The target is the cell envelope integrity protein TolA.

Target sequence (residues unprefixed): MAASPDKAIETQYVSSSERTSDVSEDIRLYAHQIKSAIEKQFGDASKYSGKECTLRMHMAPNGLLLEVKRESGDLDLCREAMNAIKNADIPAPPSPEVYKVFQNGVLDFKP

Starting antibody Fv (heavy chain H:, light chain L:, each numbered sequentially): VH: QVQLVQSGAEVKKPGASVKVSCKAFGYTFTNYSIHWVRQAPGQGLEWVGWIYPGYGVTNYAQKFQGRVTMTRDTSISTAYMELSRLRSDDTAVYYCARNELFKDMFDIWGQGTMVTVSS VL: DIQMTQSPSSVSASVGDRVTIACRASESIGDDLNWYQQRPGKAPQLLIYAASTLHSGVPSRFSGSGSGTDFTLTINSLQPEDFATYYCQQVLDWPLTFGGGTKLEIK

Here is the predicted structure of the unmutated complex.
């Protein structure tokens, strides 16, 4: 009986920079790593069913989170998501090309 | 002693640019963000944006996007804000203020730099 | 953008008085609210962060309260140095926004 909470958070990282298709697999993998790191820190997401949150984040080349703020969405979901990101162990981007995509970006949360 | 010291007052004509400096003393410059806030005469406070000097990462209020550029020189612990295509409603005192990551508070402010834009 | 509305815009009071300044956010900001004091001709100075936490070195006659959309700064037993303009600031969303200010004048 798998708990619904482990599938409750759908995250999508959208860079404000243009993506390049020639690094798409590395981008996809790094986005998954970020998502996984955040999900480890997220509590019970089932109470946010049907809600959305969009966060704006800024990252250093070594994966250090420099800032995160709500851009839109449900305030309670966004607060919990921001706390999860701040506590997450986000690995360094695998390359400067991947970093450029994630330097200034948007995370969507759809439980 | 922790402090931020800003460059002196500027008088500019419409259409010009201005570059204000903010030099940090008494702390590790690259470990804090620098925010810029302006105040028109007799008016309230308006946030312009921030820079993280350690990596040069910036974020600007949409209102200033395309006209403001924030830079730094870590070798002299100095942040800069440049505002281009000046107009009379850019007349204000411009402050720099530091913020520790995720603390969301401006605990140290520069003394302010008056920028006057007049024809 | 989250608008911050302060009231009153100005208040006259005497040394020793208790003064209350209100700040309202256009939407809930939890406790992500700061208060600043600005004396004439000077830069703002941080008084309170996280709605109610006194910044280091700020006299205990200052206190903050509230959460969500409605916040209050209280100054107990006004001193001569407290005559200044006070600003609230939300730090939940970009752009960061300030209230319009409340000028506290000597009666």

Every structure and outcome here comes from computation, and none from a laboratory measurement.

## Design 1

Is H:V57K + H:N59Y predicted to bind more tightly than the starting sequence? No, far less tightly.

In CDR-H2, H:V57 rests against target L66 and H:N59 against target H58. The variant has no reliable pose, so crowding by the larger side chains is only a possible cause. The start remains the parent sequence, the best so far.

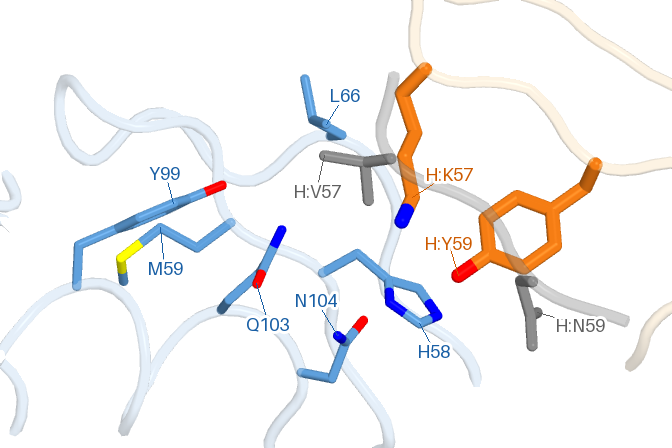
H:V57K + H:N59Y near target H58 and L66, with old side chains gray, new ones orange and target residues blue. These views use one predicted model apiece and draw its polar contacts as dashes; a bond that most other predictions lack is treated as absent in the text.

## Design 2

Is L:L92M predicted to be the better binder? No, it is predicted to be much worse.

L:L92 in CDR-L3 makes a hydrophobic contact with target L75. Methionine is also nonpolar, though longer and more flexible. The variant cannot be placed with confidence, leaving the drop unexplained.

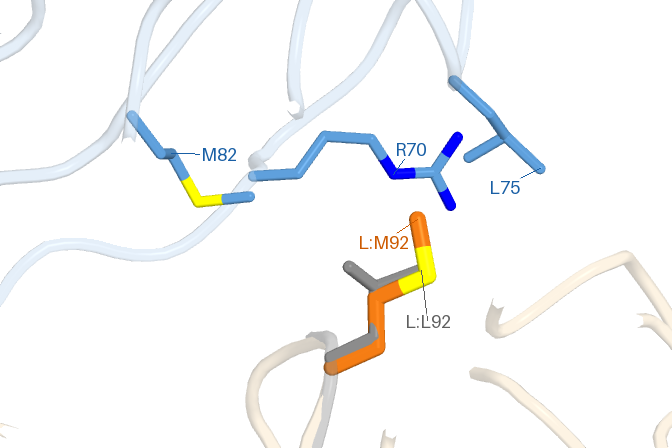
L:L92M, overlaid on the parent's pose, near target R70, L75 and M82.

## Design 3

Is H:Y55Q + L:E27L expected to enhance affinity, reduce it or be neutral? It is expected to reduce it sharply.

H:Y55 lies against target A60 and P61 and hydrogen-bonds to N62, while L:E27 forms a salt bridge with R70. The edits remove both ring and charge, and no dependable pose results. Either loss could be responsible.

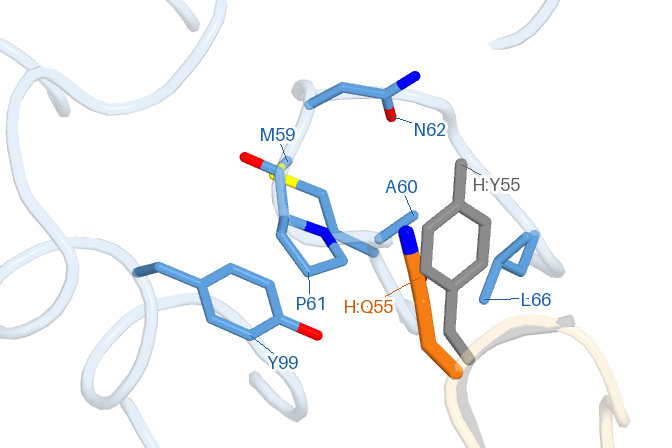
H:Y55Q, overlaid on the parent's pose, near target A60, P61 and N62.

## Design 4

Where does L:G30D stand against the parent sequence in predicted binding? About level, so it is not kept.

The CDR-L1 glycine only grazes target R79, whereas aspartate forms a salt bridge with it. H:Y55 also gains contact with L66. The new charge pair may only just repay the cost of shedding water.

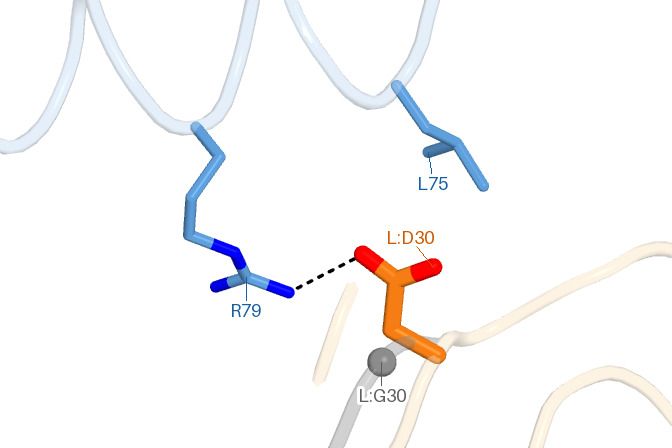
L:G30D near target L75 and R79.

## Design 5

Is H:S33N + L:L92P modelled to bind more tightly than the parent sequence? Yes, more tightly, and both edits are carried forward.

H:S33 has no consistent target contact, and H:N33 just brushes L66. L:P92 trades leucine's contact with L75 for a backbone-to-backbone hydrogen bond with R70. Elsewhere, H:W50 gains contact with L66 and a hydrogen bond to E67, and H:Y52 reaches L64. H:F102 leaves L66, and H:D104 no longer sits near the like-charged E67. Proline may stiffen CDR-L3 helpfully, but the paired edits cannot be separated here.

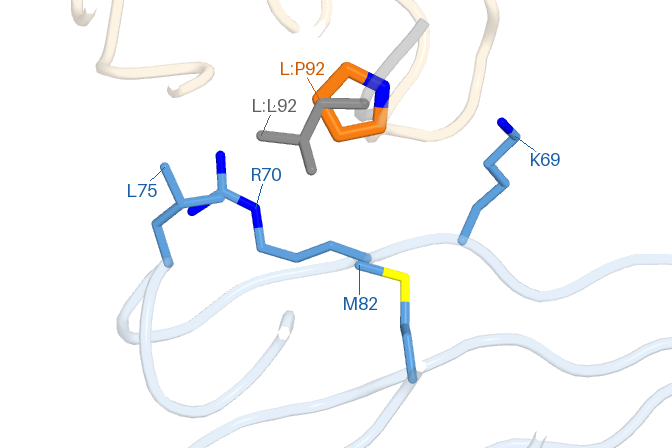
L:L92P near target K69, R70 and L75.

## Design 6

Is H:V57A predicted to be a better binder than the new parent sequence? No, far worse.

Valine sits against target L66, which alanine hardly reaches. H:Y52 also loses its packing with L64, H:Y55 its packing with N62, and L:S28 its backbone hydrogen bond to R70. Valine's two methyl groups apparently help seat the wider interface.

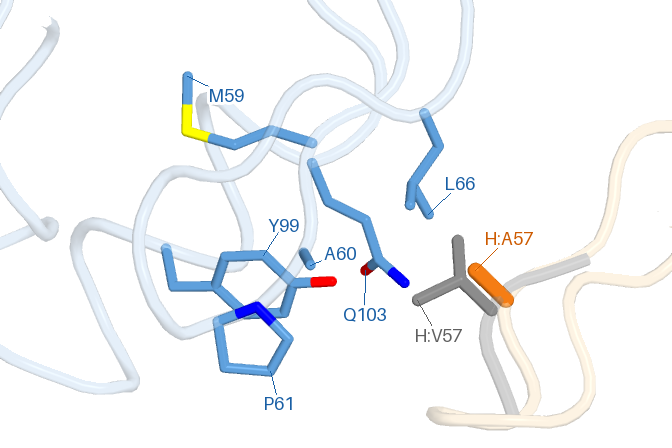
H:V57A near target A60, P61 and L66.

## Design 7

Is the computed effect of H:Y52L + L:W94Y affinity-enhancing, affinity-reducing or neutral? Strongly affinity-reducing.

H:Y52 covers target L64 and L66. L:W94 lies against R56 and K69, with its backbone bonded to that of R70. Both replacements are smaller and may cover less surface, but the pose is too uncertain to tell.

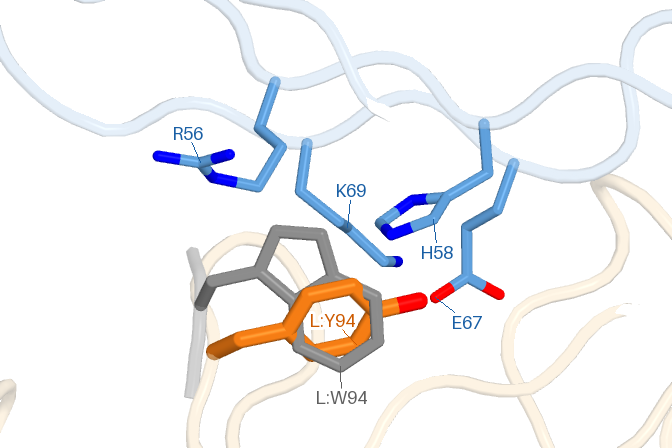
L:W94Y, overlaid on the parent's pose, near target R56, E67 and K69.

## Design 8

Where does predicted binding place H:D104N + L:P92L? Far behind the parent sequence.

The salt bridge from H:D104 to target K69 becomes a hydrogen bond from neutral asparagine. The restored L:L92 touches R70 and L75 but lacks proline's backbone bond to R70. H:F102 gains contact with V68, while H:W50, H:Y55 and L:S28 lose hydrogen bonds. Weaker charge pairing and a looser loop could both contribute.

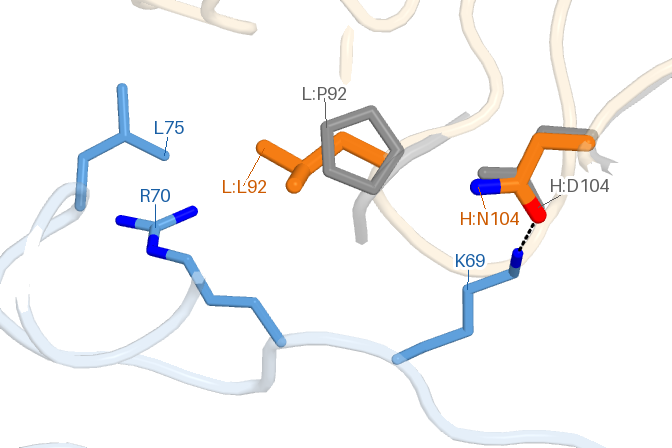
H:D104N + L:P92L near target K69, R70 and L75.

## Design 9

Is H:Y55Q alone expected to bind more tightly than the parent sequence? No, much less tightly.

Tyrosine spans target A60, P61 and N62 and hydrogen-bonds to N62. Glutamine can form hydrogen bonds too, yet yields no trustworthy pose, suggesting that the flat ring matters.

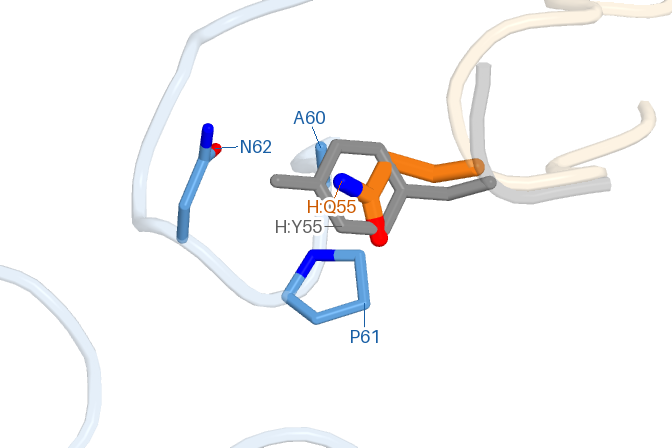
H:Y55Q near target A60, P61 and N62.

## Design 10

Is H:Y55A + L:E27K predicted to be the better binder? No, far worse.

Of tyrosine's contacts, H:A55 keeps only target P61. L:E27 only skims R70 in this parent, and L:K27 skims E71 instead. H:W50 loses its bond to E67, H:Y52 leaves L64, and H:D104 comes close to the like-charged E67. The missing ring is a plausible cause, though the charge reversal may contribute.

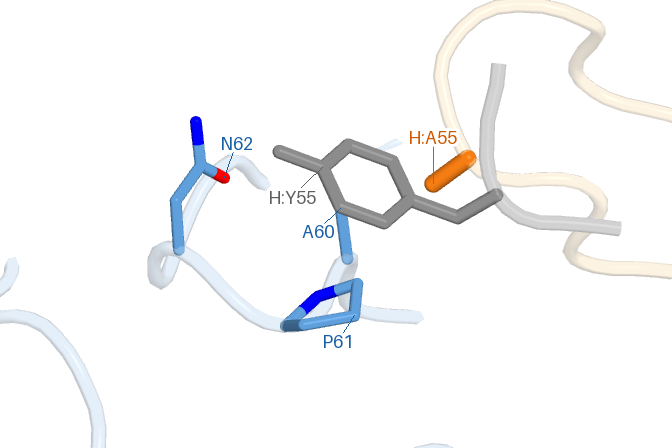
H:Y55A near target A60, P61 and N62.

## Design 11

Is H:F102L predicted to enhance affinity, reduce it or leave it unchanged? It is predicted to enhance it, and joins the parent sequence.

In CDR-H3, phenylalanine touches target L65 and K86. Leucine keeps both, adds E67 and forms a backbone hydrogen bond to K86. H:N33 now bonds to the backbone of L66, although L:I29 loses its backbone bond to R79. The smaller hydrophobic side chain may let the loop settle closer.

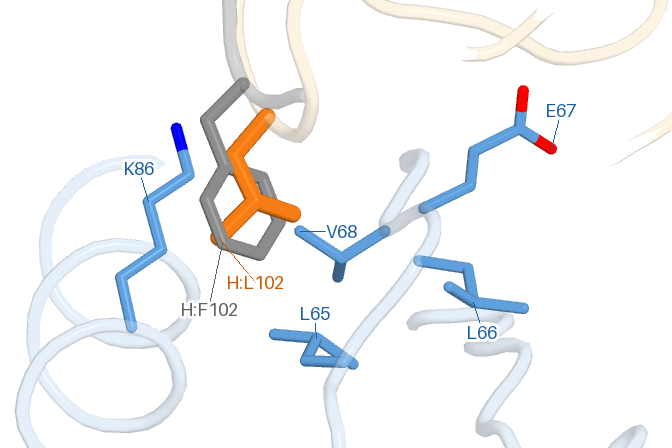
H:F102L near target L65, E67 and K86.

## Design 12

Where does H:Y52L + H:D104Y stand in modelled binding? Far behind the new parent sequence.

The edits remove the ring over target L64 and L66 and the acid paired with K69. No reliable pose emerges, so their separate effects are unknown.

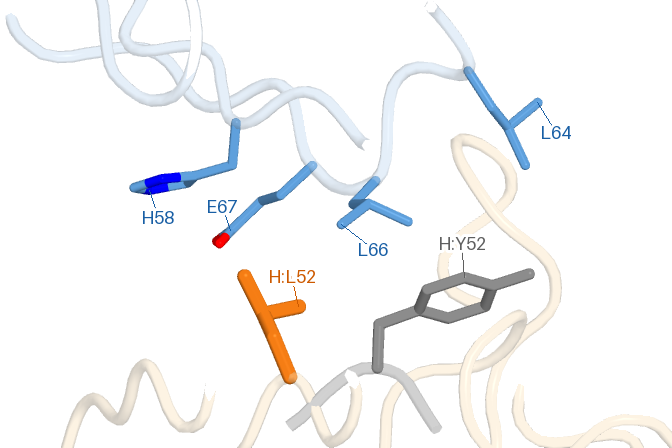
H:Y52L near target L64 and L66.

## Design 13

Is H:Y52T + H:L101V predicted to bind more tightly than the parent sequence? No, far less tightly.

Both original side chains touch target L64 and L66. H:T52 makes no lasting contact, and H:V101 reaches only L66. H:W50 also loses its L66 packing and its bond to E67. Despite new contacts from H:Y55 and H:V57, the shorter pair probably leaves this hydrophobic patch poorly covered.

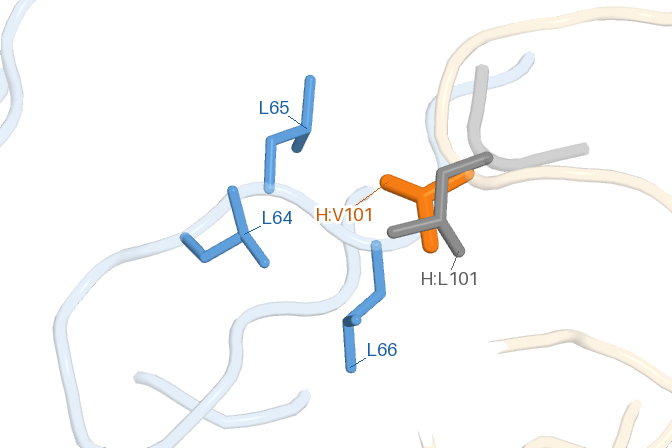
H:L101V near target L64, L65 and L66.

## Design 14

Is H:Y55F predicted to be the better binder? No, it is predicted to be comparable, and tyrosine stays.

Phenylalanine retains the packing against target A60, P61 and N62 but has no hydroxyl to bond with N62. The ring therefore seems to supply most of this position's value.

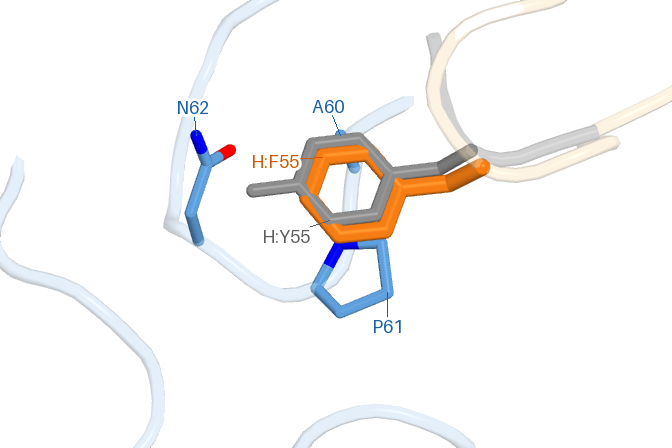
H:Y55F near target A60, P61 and N62.

## Design 15

Is H:Y52E + L:V91S expected to be affinity-enhancing, affinity-reducing or neutral? Affinity-reducing, by a large margin.

H:E52 keeps target L66 but loses L64, while L:S91 preserves valine's backbone bond to K69. H:N33 and H:W50 lose hydrogen bonds, although H:V57 and H:N59 gain contacts with H58. A charge beside leucines is probably unfavorable, but the serine's share is unknown.

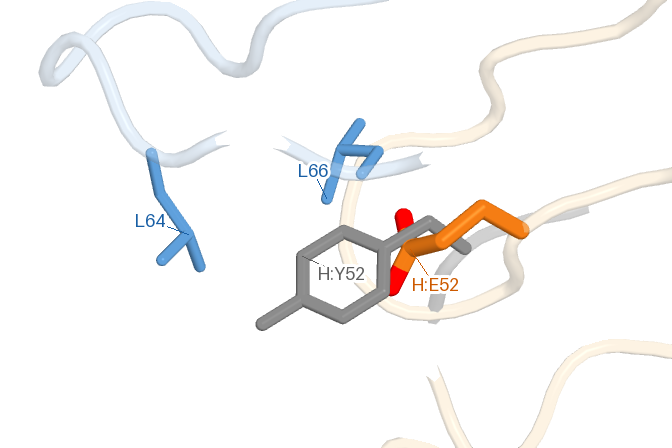
H:Y52E near target L64 and L66.

## Design 16

Where does L:D93Q + L:W94N stand in predicted binding? Ahead of the parent sequence, so both edits are kept.

L:D93 packs against target R70 and forms a salt bridge with it, whereas glutamine only grazes K69, R70 and E71. L:N94 retains tryptophan's contact with K69 and adds a hydrogen bond to E67. That bond may help offset the lost salt bridge, but neither edit is tested alone.

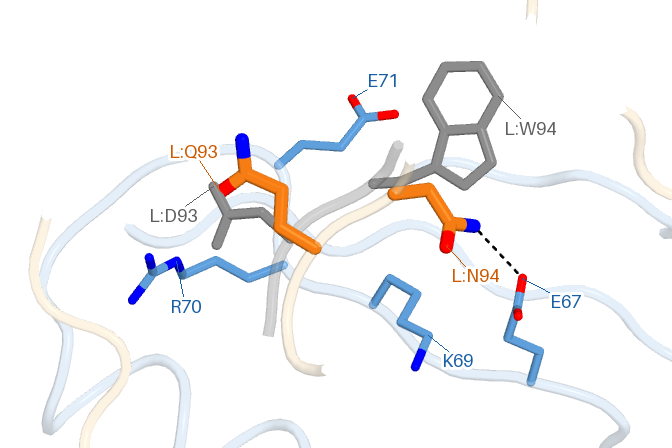
L:D93Q + L:W94N near target E67, K69, R70 and E71.

## Design 17

Is H:Y55K + L:D31N modelled to bind more tightly than the new parent sequence? No, less tightly.

H:K55 keeps tyrosine's contacts with target A60 and P61 but loses N62. L:N31 hydrogen-bonds to R79, which aspartate scarcely reaches, and H:Y52 gains contact with A60. Lysine's long chain may replace the ring only partly, though either edit could cause the decline.

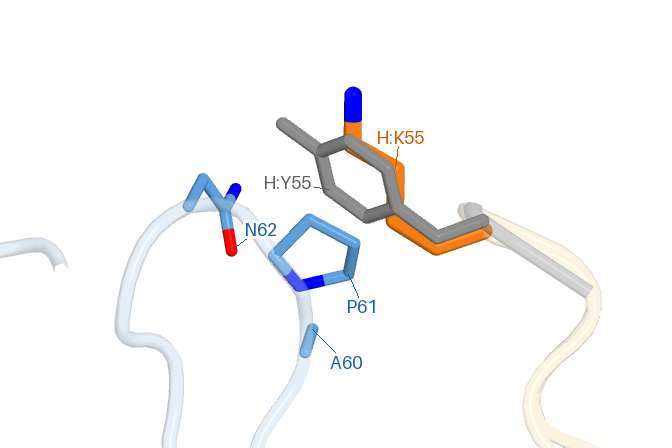
H:Y55K near target A60, P61 and N62.

## What the predictions favor

The best design carries H:S33N + H:F102L + L:L92P + L:D93Q + L:W94N. Its interface is confidently modelled, and it is predicted to bind far better than the start.

Its sequence: VH: QVQLVQSGAEVKKPGASVKVSCKAFGYTFTNYNIHWVRQAPGQGLEWVGWIYPGYGVTNYAQKFQGRVTMTRDTSISTAYMELSRLRSDDTAVYYCARNELLKDMFDIWGQGTMVTVSS VL: DIQMTQSPSSVSASVGDRVTIACRASESIGDDLNWYQQRPGKAPQLLIYAASTLHSGVPSRFSGSGSGTDFTLTINSLQPEDFATYYCQQVPQNPLTFGGGTKLEIK

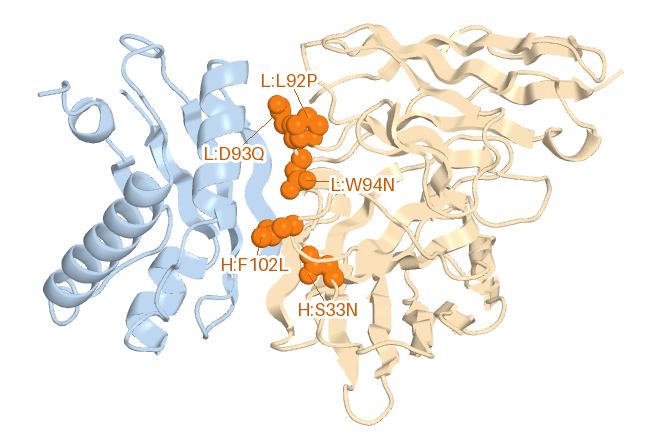
The final complex, with the target pale blue, the binder pale orange and side chains that differ from the start as orange spheres.

The predictions favor hydrophobic cover over target L64 and L66, supplied by aromatic H:W50 and H:Y52 and aliphatic H:V57 and H:L101, with H:N33 bonding to the L66 backbone. Against A60, P61 and N62 they favor a ring at H:55, with or without its hydroxyl. Beside L65 and K86, leucine suits H:102 better than phenylalanine does.

Along the target's charged strand, the favored design pairs H:D104 with K69 and L:E27 with R70. H:W50, H:N59 and L:N94 offer neutral hydrogen-bonding partners to E67, while L:S28, L:V91 and L:P92 hold K69 and R70 through their backbones.

The single edits to avoid are H:V57A, H:Y55Q and L:L92M. Replacing H:Y52 or H:D104 also looks risky, although each is changed only alongside another edit. A salt bridge alone is a poor guide: adding one to R79 brings no predicted gain, and the best design gives one up at R70.